# Mutating a minibinder against a DUF4440 domain-containing protein

The target was a DUF4440 domain-containing protein from Stappiaceae.

Target sequence: MSLKDEIAGIGVEFAAALNSKNAAGVAAHYTDDCAVMAPGAPRVDGRSGVQAYWQAAIDAGLANVALNTVEVQDFGDTASEVGTLAGSLGDTALQGKYIVLWRKTGEGWRLHRDIWNFDA

Starting binder sequence: QKKKKKKKKLAKKLAILAFQVYIALAAYIALNGDDDDESEKEKKEELEELRKIFKAIIKEIKKLMQ

In silico complex, binder last:
């Protein structure tokens, strides 16, 4: 199994946790010292902050999230991923793209730096 | 018909921007303040007010699609 396939599989688990409204489960995919950089917002540091961010997104009606890995580059214990995202907020369809820097930990690959924005 | 289609595209852009702002503010409220019972009650009240404002904004944006 390629690194791209491995990372894409974690993306499916991440989206499944998010679509199950499990913000803690989503946050568990990140490193302890992670950061997310949401569009139009200051960066959020650490798993607890990231969990609060995703809980707020769930509460606002984020649903039907699908992530698609476009490319992965292997840098050893770090990998970069470029992907696209889809989802919904009520009746509003969301499309966008992201870059994630992944970190290989003793427990597997975790999201370390996560930035995204929307196409529209 | 062409004018209506352009309005729907603008309304979608506005809804996405409102979503971004709402989530950021909700996360900020959840993460700031003390951890005592009074602060948690204040956070809940602020989040409920924010939610009401967000729903009203989305409702107004949806009128642009009509």
């Amino acid at each position: 199994m390629s690194l791209k396939d491995e990372i894409a599989g974690i993306g499916v688990e991440f989206a499944a946790a998010l679509n199950s409204k499990n913000a803690a489960g989503v946050a568990a995919h990140y490193t302890d010292d992670c950061a997310v950089m949401a569009p139009g917002a200051p960066r959020v540091d650490g798993r607890s902050g990231v969990q609060a961010y995703w809980q707020a997104a769930i509460d606002a009606g984020l649903a039907n999230v699908a992530l698609n890995t476009v490319e992965v580059q292997d840098f050893g214990d770090t990998a970069s991923e470029v992907g696209t995202l889809a989802g919904s907020l009520g009746d509003t369809a969301l499309q966008g793209k992201y870059i994630v820097l992944w970190r290989k930990t003793g427990e597997g690959w975790r999201l370390h730096r996560d930035i995204w924005n929307f196409d529209a | 018909q062409k004018k209506k289609k352009k309005k729907k595209k603008l309304a979608k852009k506005l809804a996405i921007l409102a979503f971004q702002v709402y989530i950021a503010l909700a996360a900020y409220i959840a993460l700031n303040g003390d951890d005592d019972d009074e602060s948690e009650k204040e956070k809940k009240e602020e989040l409920e007010e924010l939610r009401k404002i967000f729903k009203a904004i989305i409702k107004e944006i949806k009128k642009l699609m009509q």

All structures and outcomes described here were predicted by computation, and none was measured in an experiment.

## Step 1: Lys12Met, Phe19Tyr and Ile23Leu

In the predictions, Lys12Met, Phe19Tyr and Ile23Leu together appeared to compromise binding severely. Originally, binder Lys12 lay against target Thr92, Phe19 against target Ala60 and Leu89, and Ile23 against target Tyr53, Ala56, Ala57 and Ala60. The variant could not be placed reliably on the target, and no single mutation could be blamed. The starting design remained the running best.

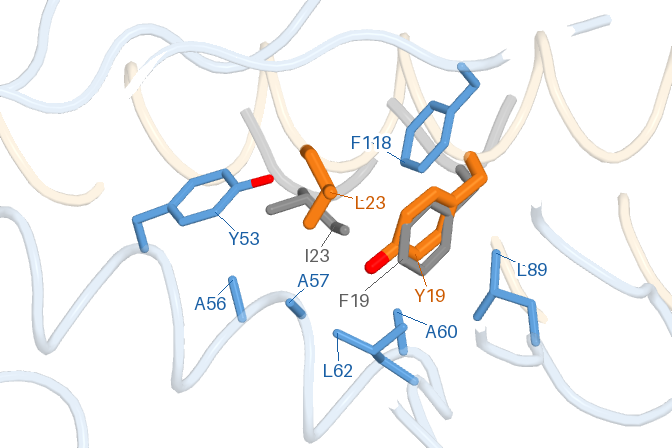
Ile23Leu and Phe19Tyr, with old side chains in gray, new ones in orange, and target residues including Tyr53, Ala60 and Leu89 in blue. Dashes in these pictures mark polar contacts in a single prediction; the discussion ignores those that don't recur across predictions.

## Step 2: Lys12Tyr, Ile16Val and Ile23Leu

The combined Lys12Tyr, Ile16Val and Ile23Leu change was predicted to hurt binding. Binder Ile16 had touched target Thr92, Leu94 and Phe118, but again no dependable binding geometry emerged for comparison. Both discarded variants carried Ile23Leu and replaced Lys12, so either could have been a shared liability.

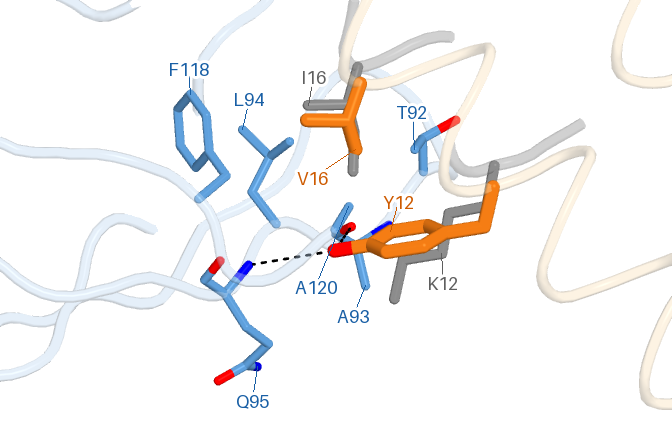
Ile16Val and Lys12Tyr near target Thr92, Leu94, Gln95 and Phe118.

## Step 3: Ile23Val, Ala27Val and Lys55Phe

When introduced together, Ile23Val, Ala27Val and Lys55Phe greatly improved predicted binding. The shorter Val23 kept target Tyr53, Ala56 and Ala57 but gave up Ala60, which Phe55 now reached from the binder's second helix, where lysine had made no lasting contact. Val27, like the alanine before it, rested on target Tyr53.

Binder Phe19 also gained target Ala57 and Phe118, and binder Arg51 formed a hydrogen bond to the backbone of target Asp59, although binder Leu31 lost target Ala52. The nonpolar surfaces probably fitted together better, but the credit could not be divided. All three mutations were carried forward.

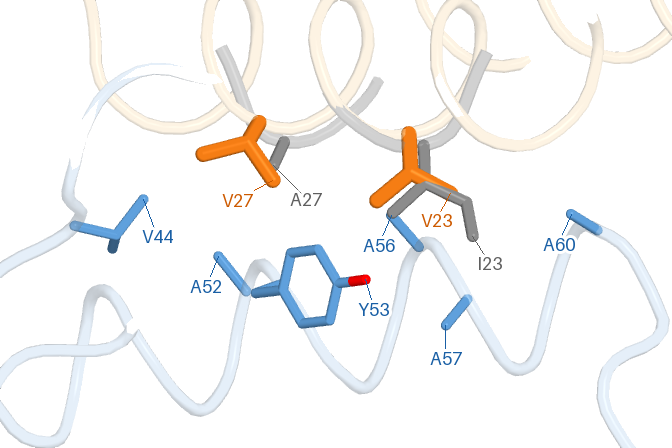
Ile23Val and Ala27Val near target Tyr53, Ala56, Ala57 and Ala60.

## Step 4: Tyr22Trp

For the Tyr22Trp variant, binding was expected to be much weaker than the running best's. Tyrosine had leaned on target Ala60, whereas tryptophan spread across target Ala56, Asp59 and Ala60. The wider contact did not explain the loss, though the bulky indole may have been awkward to accommodate against this helix. Tyr22 was retained.

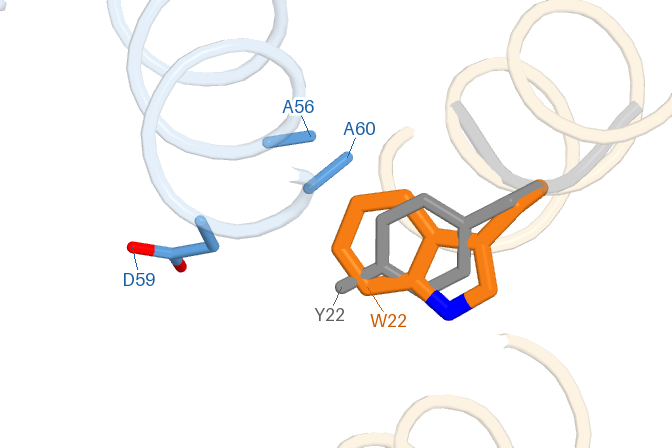
Tyr22Trp beside target Ala56, Asp59 and Ala60.

## Step 5: Ala24Gly

As modelled, Ala24Gly appeared to weaken binding. The alanine had rested on target Ala41, a loop residue that glycine only grazed. Glycine lacks the methyl group and also tends to destabilize helices, so either effect could have contributed. The binder kept Ala24.

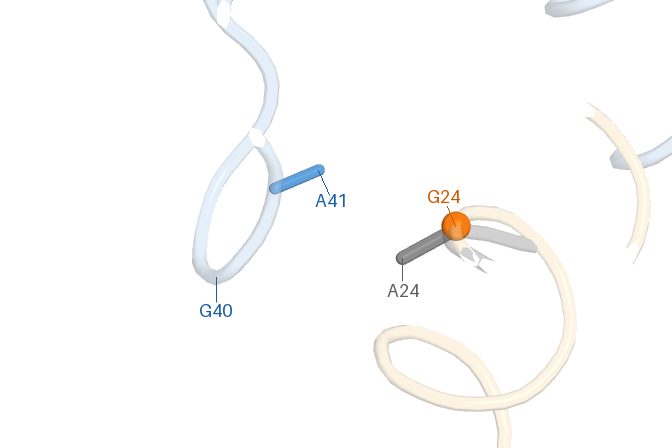
Ala24Gly beside target Gly40 and Ala41.

## Step 6: Ala15Ile

The Ala15Ile change helped predicted binding. Alanine had scarcely reached target Thr92, while isoleucine, projecting farther from the first helix, settled against this strand residue. Binder Leu31 also regained target Ala52. The larger nonpolar side chain plausibly filled a gap beside the threonine, and Ile15 joined the running best.

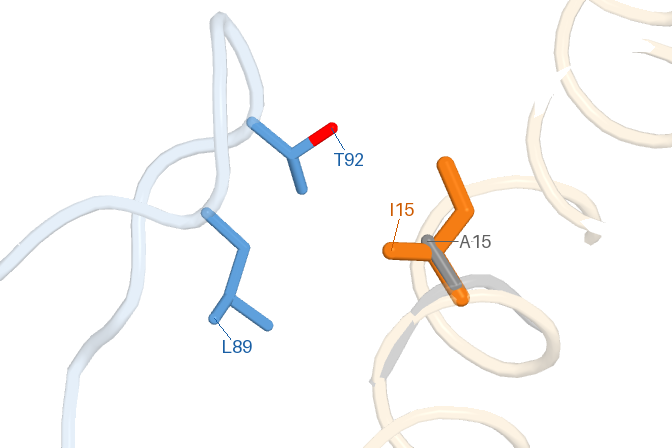
Ala15Ile near target Leu89 and Thr92.

## Step 7: Ile16Lys and Tyr22Ala

Introduced as a pair, Ile16Lys and Tyr22Ala sharply impaired computed binding. Ile16 had covered target Leu94 and Phe118, but lysine kept only Leu94, and Ala22 fell short of target Ala60. Binder Lys12 also lost its hydrogen bonds to target Gln95 and the Ala93 backbone. A charge on this hydrophobic patch was probably costly, although its effect was not isolated. Neither mutation was kept.

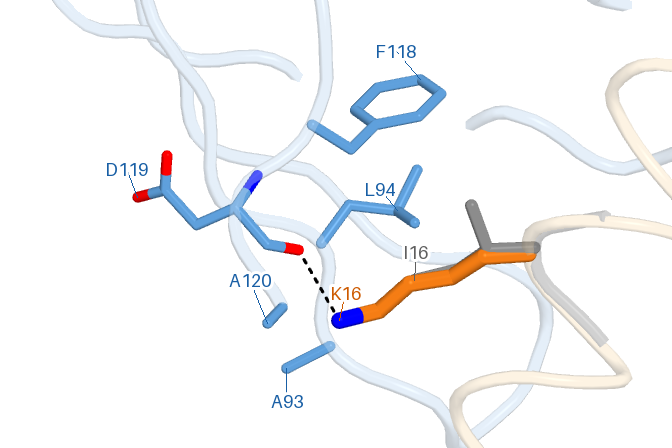
Ile16Lys near target Ala93, Leu94 and Phe118.

## Step 8: Lys2Asn and Val21Glu

With Lys2Asn and Val21Glu, binding was expected to be weaker than the running best's. Binder position 2 made no persistent contact in either form, and Glu21 merely brushed target Gly40, where valine had not engaged the target. These contacts left the loss largely unexplained, and the pair was dropped.

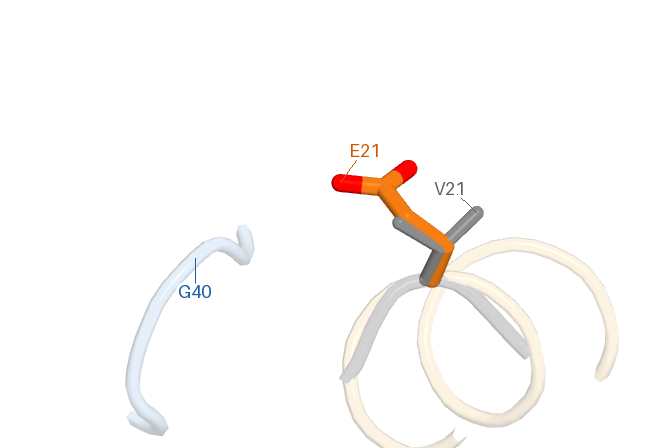
Val21Glu near target Gly40.

## Step 9: Tyr22Gln

In the predictions, Tyr22Gln appeared to be neutral. Glutamine preserved the tyrosine's contact with target Ala60, suggesting that an aromatic ring was unnecessary here. Binder Phe54 and Phe55 both left that alanine, and binder Arg51 lost its hydrogen bond to target Asp59, at no evident net cost. The running best was unchanged.

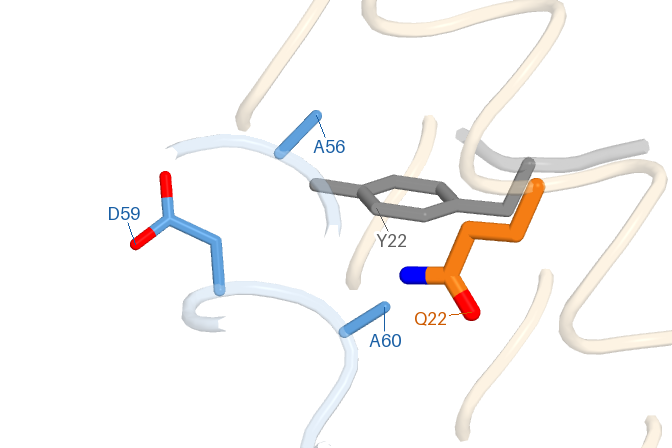
Tyr22Gln beside target Ala56, Asp59 and Ala60.

## Step 10: Gln20Trp

The Gln20Trp change was predicted to hurt binding badly. Glutamine had lain against target Pro39 and Phe118, and tryptophan added target Ala38, Tyr53 and Trp116. However, binder Phe19 lost target Phe118, and binder Lys12 traded its hydrogen bond to target Gln95 for contact with Thr92. The large ring may have made room for itself at its neighbors' expense, and it was not kept.

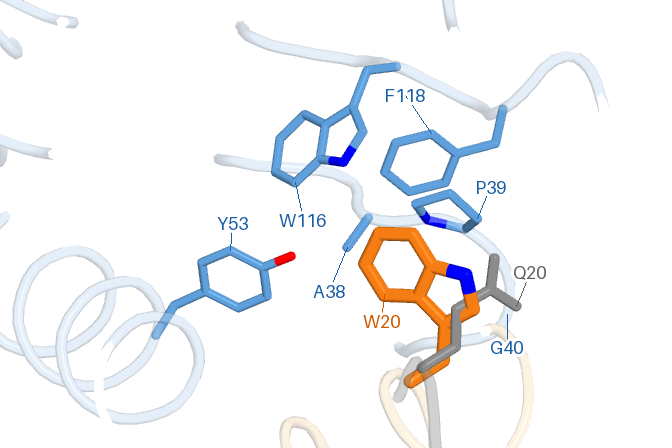
Gln20Trp among target Ala38, Pro39, Tyr53, Trp116 and Phe118.

## Step 11: Leu25Val and Ile58Val

When placed in this binder, Leu25Val and Ile58Val had no appreciable effect on predicted binding. Neither position, one on each helix, engaged the target consistently before or after, which may be why smaller side chains were tolerated. Binder Lys12 picked up target Thr92, but the running best stood.

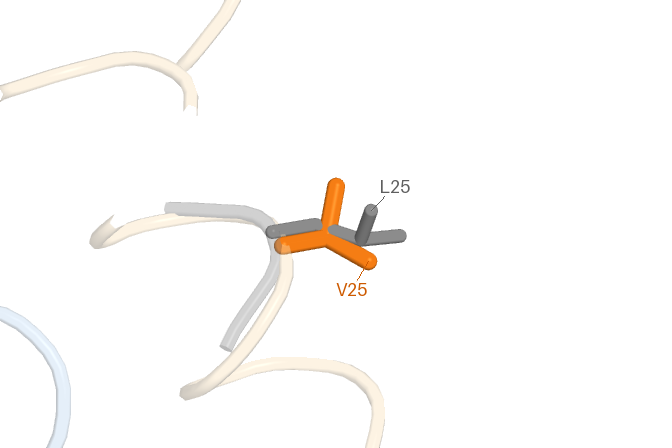
Leu25Val, with no target residue near enough to be shown.

## Step 12: Gln20Phe and Phe54Met

For the variant with Gln20Phe and Phe54Met, expected binding fell far below the running best's. Phe20 still met target Pro39 and Phe118, and Met54 still met target Ala60. Yet binder Val23 lost target Ala57, and binder Phe19 again lost target Phe118. The resemblance to Gln20Trp implicated the ring at position 20, without clearing Met54. Both were discarded.

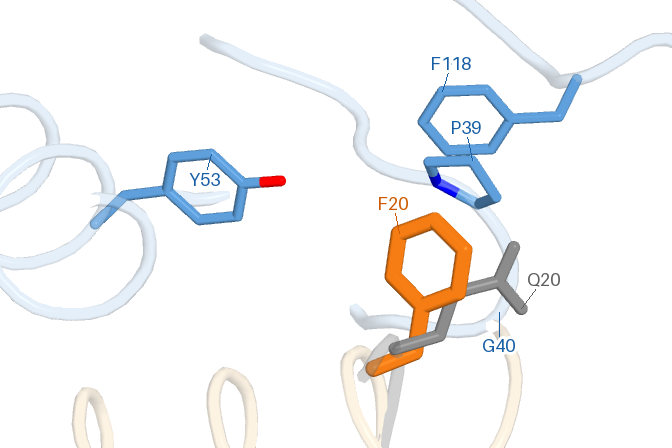
Gln20Phe near target Pro39, Tyr53 and Phe118.

## Step 13: Gln20Val

As computed, Gln20Val appeared to leave binding about the same. Valine touched target Pro39 and Phe118 just as glutamine had, and the surrounding contacts held. This suggested that the site called for modest packing and had no particular need of an amide. Gln20 stayed in the running best.

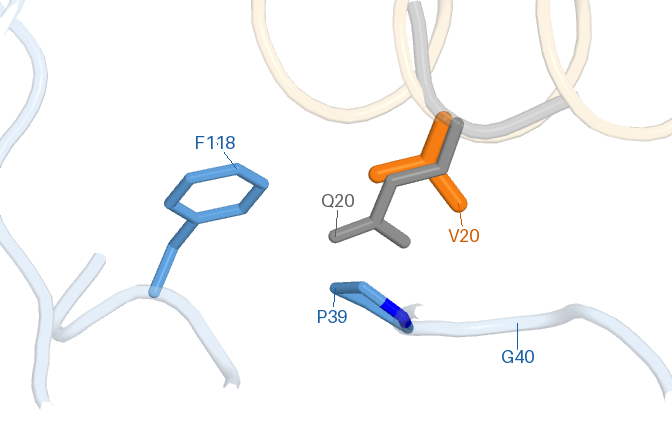
Gln20Val beside target Pro39, Gly40 and Phe118.

## Step 14: Lys13Arg, Phe19Arg and Gln20Asn

The combined Lys13Arg, Phe19Arg and Gln20Asn change greatly hurt predicted binding. Binder Lys13 had only skimmed target Ala120 and Gln20 had met target Pro39 and Phe118, while Phe19 had nestled among target Ala57, Ala60, Leu89 and Phe118. A charged arginine in that nonpolar site was the likeliest cause, but the modelled complex was too uncertain to show it. The set was rejected.

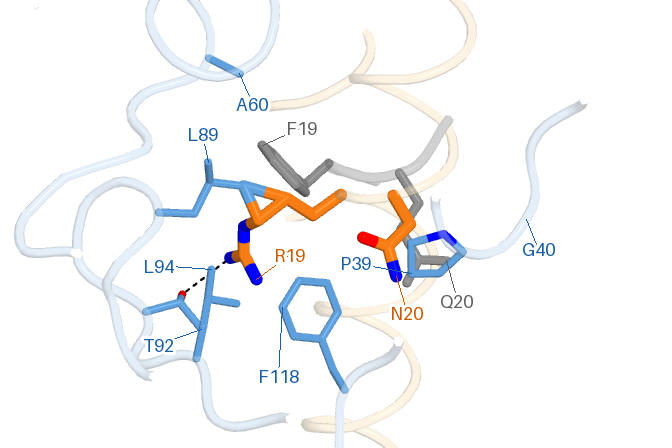
Phe19Arg and Gln20Asn near target Pro39, Ala60, Leu89 and Phe118.

## Step 15: Lys3Ile, Val23Thr and Phe55Leu

Introduced together, Lys3Ile, Val23Thr and Phe55Leu had little effect on modelled binding. Binder position 3 stayed out of the interface, and Thr23, similar in shape to valine, kept target Tyr53, Ala56 and Ala57. Leu55 lost target Ala60, perhaps offset by binder Tyr22 reaching target Ala56 and binder Val27 reaching target Val44. None was carried forward.

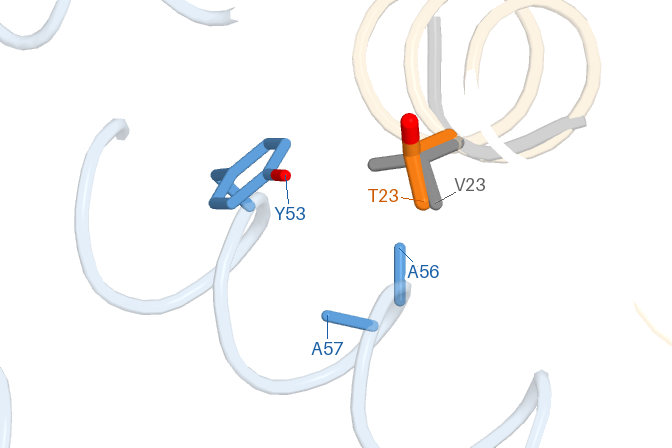
Val23Thr beside target Tyr53, Ala56 and Ala57.

## Step 16: Phe54Tyr and Glu60Lys

With Phe54Tyr and Glu60Lys, binding was expected to be stronger than the running best's. Tyr54 preserved the ring's contact with target Ala60 and added a hydrogen bond to its backbone, as a hydroxyl can do with an accessible carbonyl. Binder position 60 had no stable target contact in either form, though its charge reversal could have mattered indirectly. Both mutations were adopted.

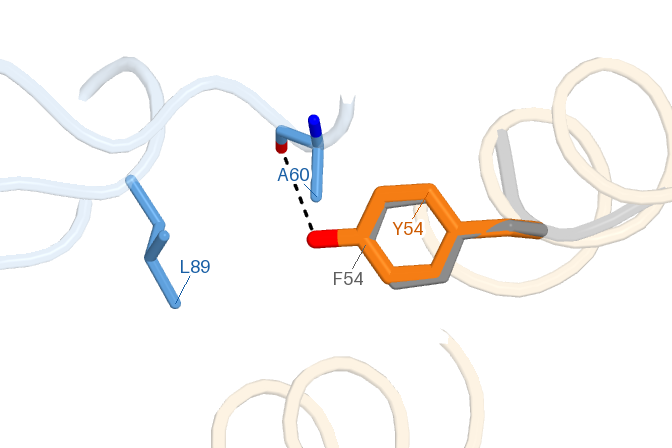
Phe54Tyr near target Ala60 and Leu89.

## Step 17: Gln20Met and Tyr54Phe

In the predictions, Gln20Met with Tyr54Phe appeared to be neutral. The flexible methionine kept target Pro39 and Phe118, and binder Ala24 gained contact with target Ala41. Phe54 still touched target Ala60 but lost the hydrogen bond. Either methionine compensated, or that bond mattered less than step 16 suggested. The running best kept Gln20 and Tyr54.

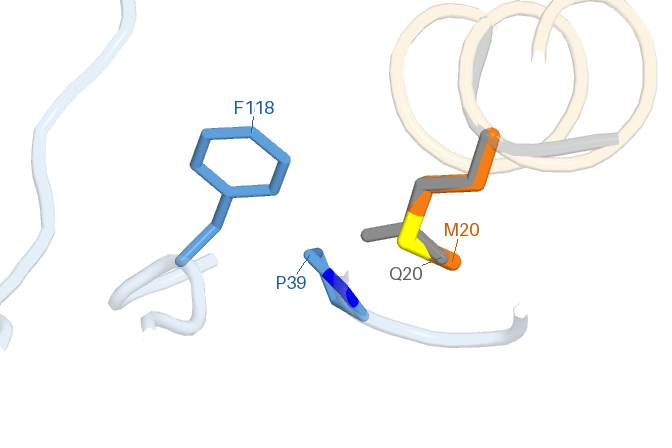
Gln20Met beside target Pro39 and Phe118.

## Step 18: Leu31Met

The Leu31Met change was neutral for predicted binding. Both side chains lay on target Gly49 and Ala52, small helix residues that apparently accepted either nonpolar shape. Leu31 was retained.

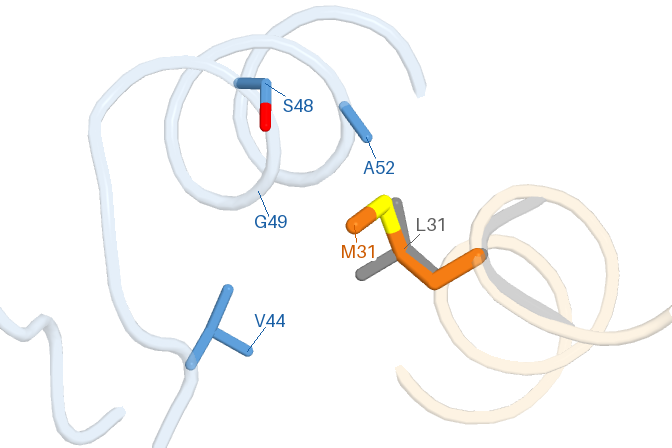
Leu31Met near target Val44, Ser48, Gly49 and Ala52.

## The best design

The best design came from step 16 and carried Ala15Ile, Ile23Val, Ala27Val, Phe54Tyr, Lys55Phe and Glu60Lys. It was predicted to bind far better than the start, through a confidently modelled interface.

Final binder sequence: QKKKKKKKKLAKKLIILAFQVYVALAVYIALNGDDDDESEKEKKEELEELRKIYFAIIKKIKKLMQ

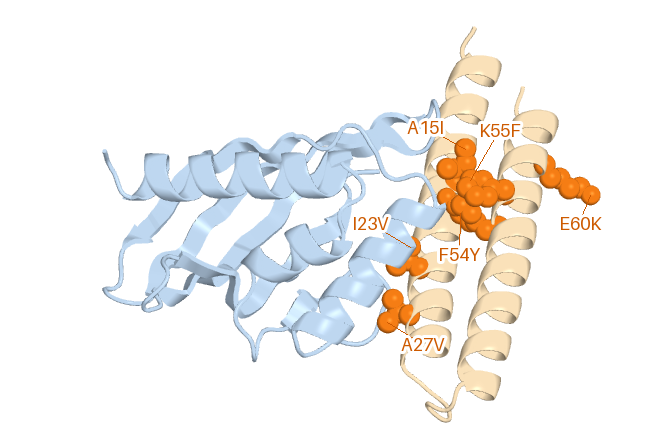
The final complex, with the target in pale blue, the binder in pale orange and side chains that differ from the start as orange spheres.

## What the target wanted from a binder

The predictions favored a largely nonpolar face on the binder's first helix. At its center, Phe19 contacted target Ala57, Ala60, Leu62, Leu89 and Phe118. Ile16 covered target Leu94 and Phe118, while Ile15, the only improvement made by a lone mutation, reached target Thr92. Compact, branched side chains at 23 and 27 suited the surface around target Tyr53, and leucine or methionine served at 31. Position 20 accepted glutamine, valine or, in a paired change, methionine, and position 22 accepted tyrosine or glutamine.

The second helix covered target Ala60 with Tyr54 and Phe55, the former adding a backbone hydrogen bond. Binder Lys12 hydrogen-bonded to target Ala93 and Gln95, binder Arg51 did so to target Asp59, and binder Lys62 formed a salt bridge with target Asp91, although the separate value of these polar contacts was not established.

The predictions disfavored tryptophan at binder positions 20 and 22 and glycine at 24. On evidence from combined mutations only, they also disfavored phenylalanine at 20, leucine at 23, replacement of Lys12, and charges at 16, 19 or 21. Added bulk helped where it appeared to close a gap, but touching more target residues did not in itself improve predicted binding.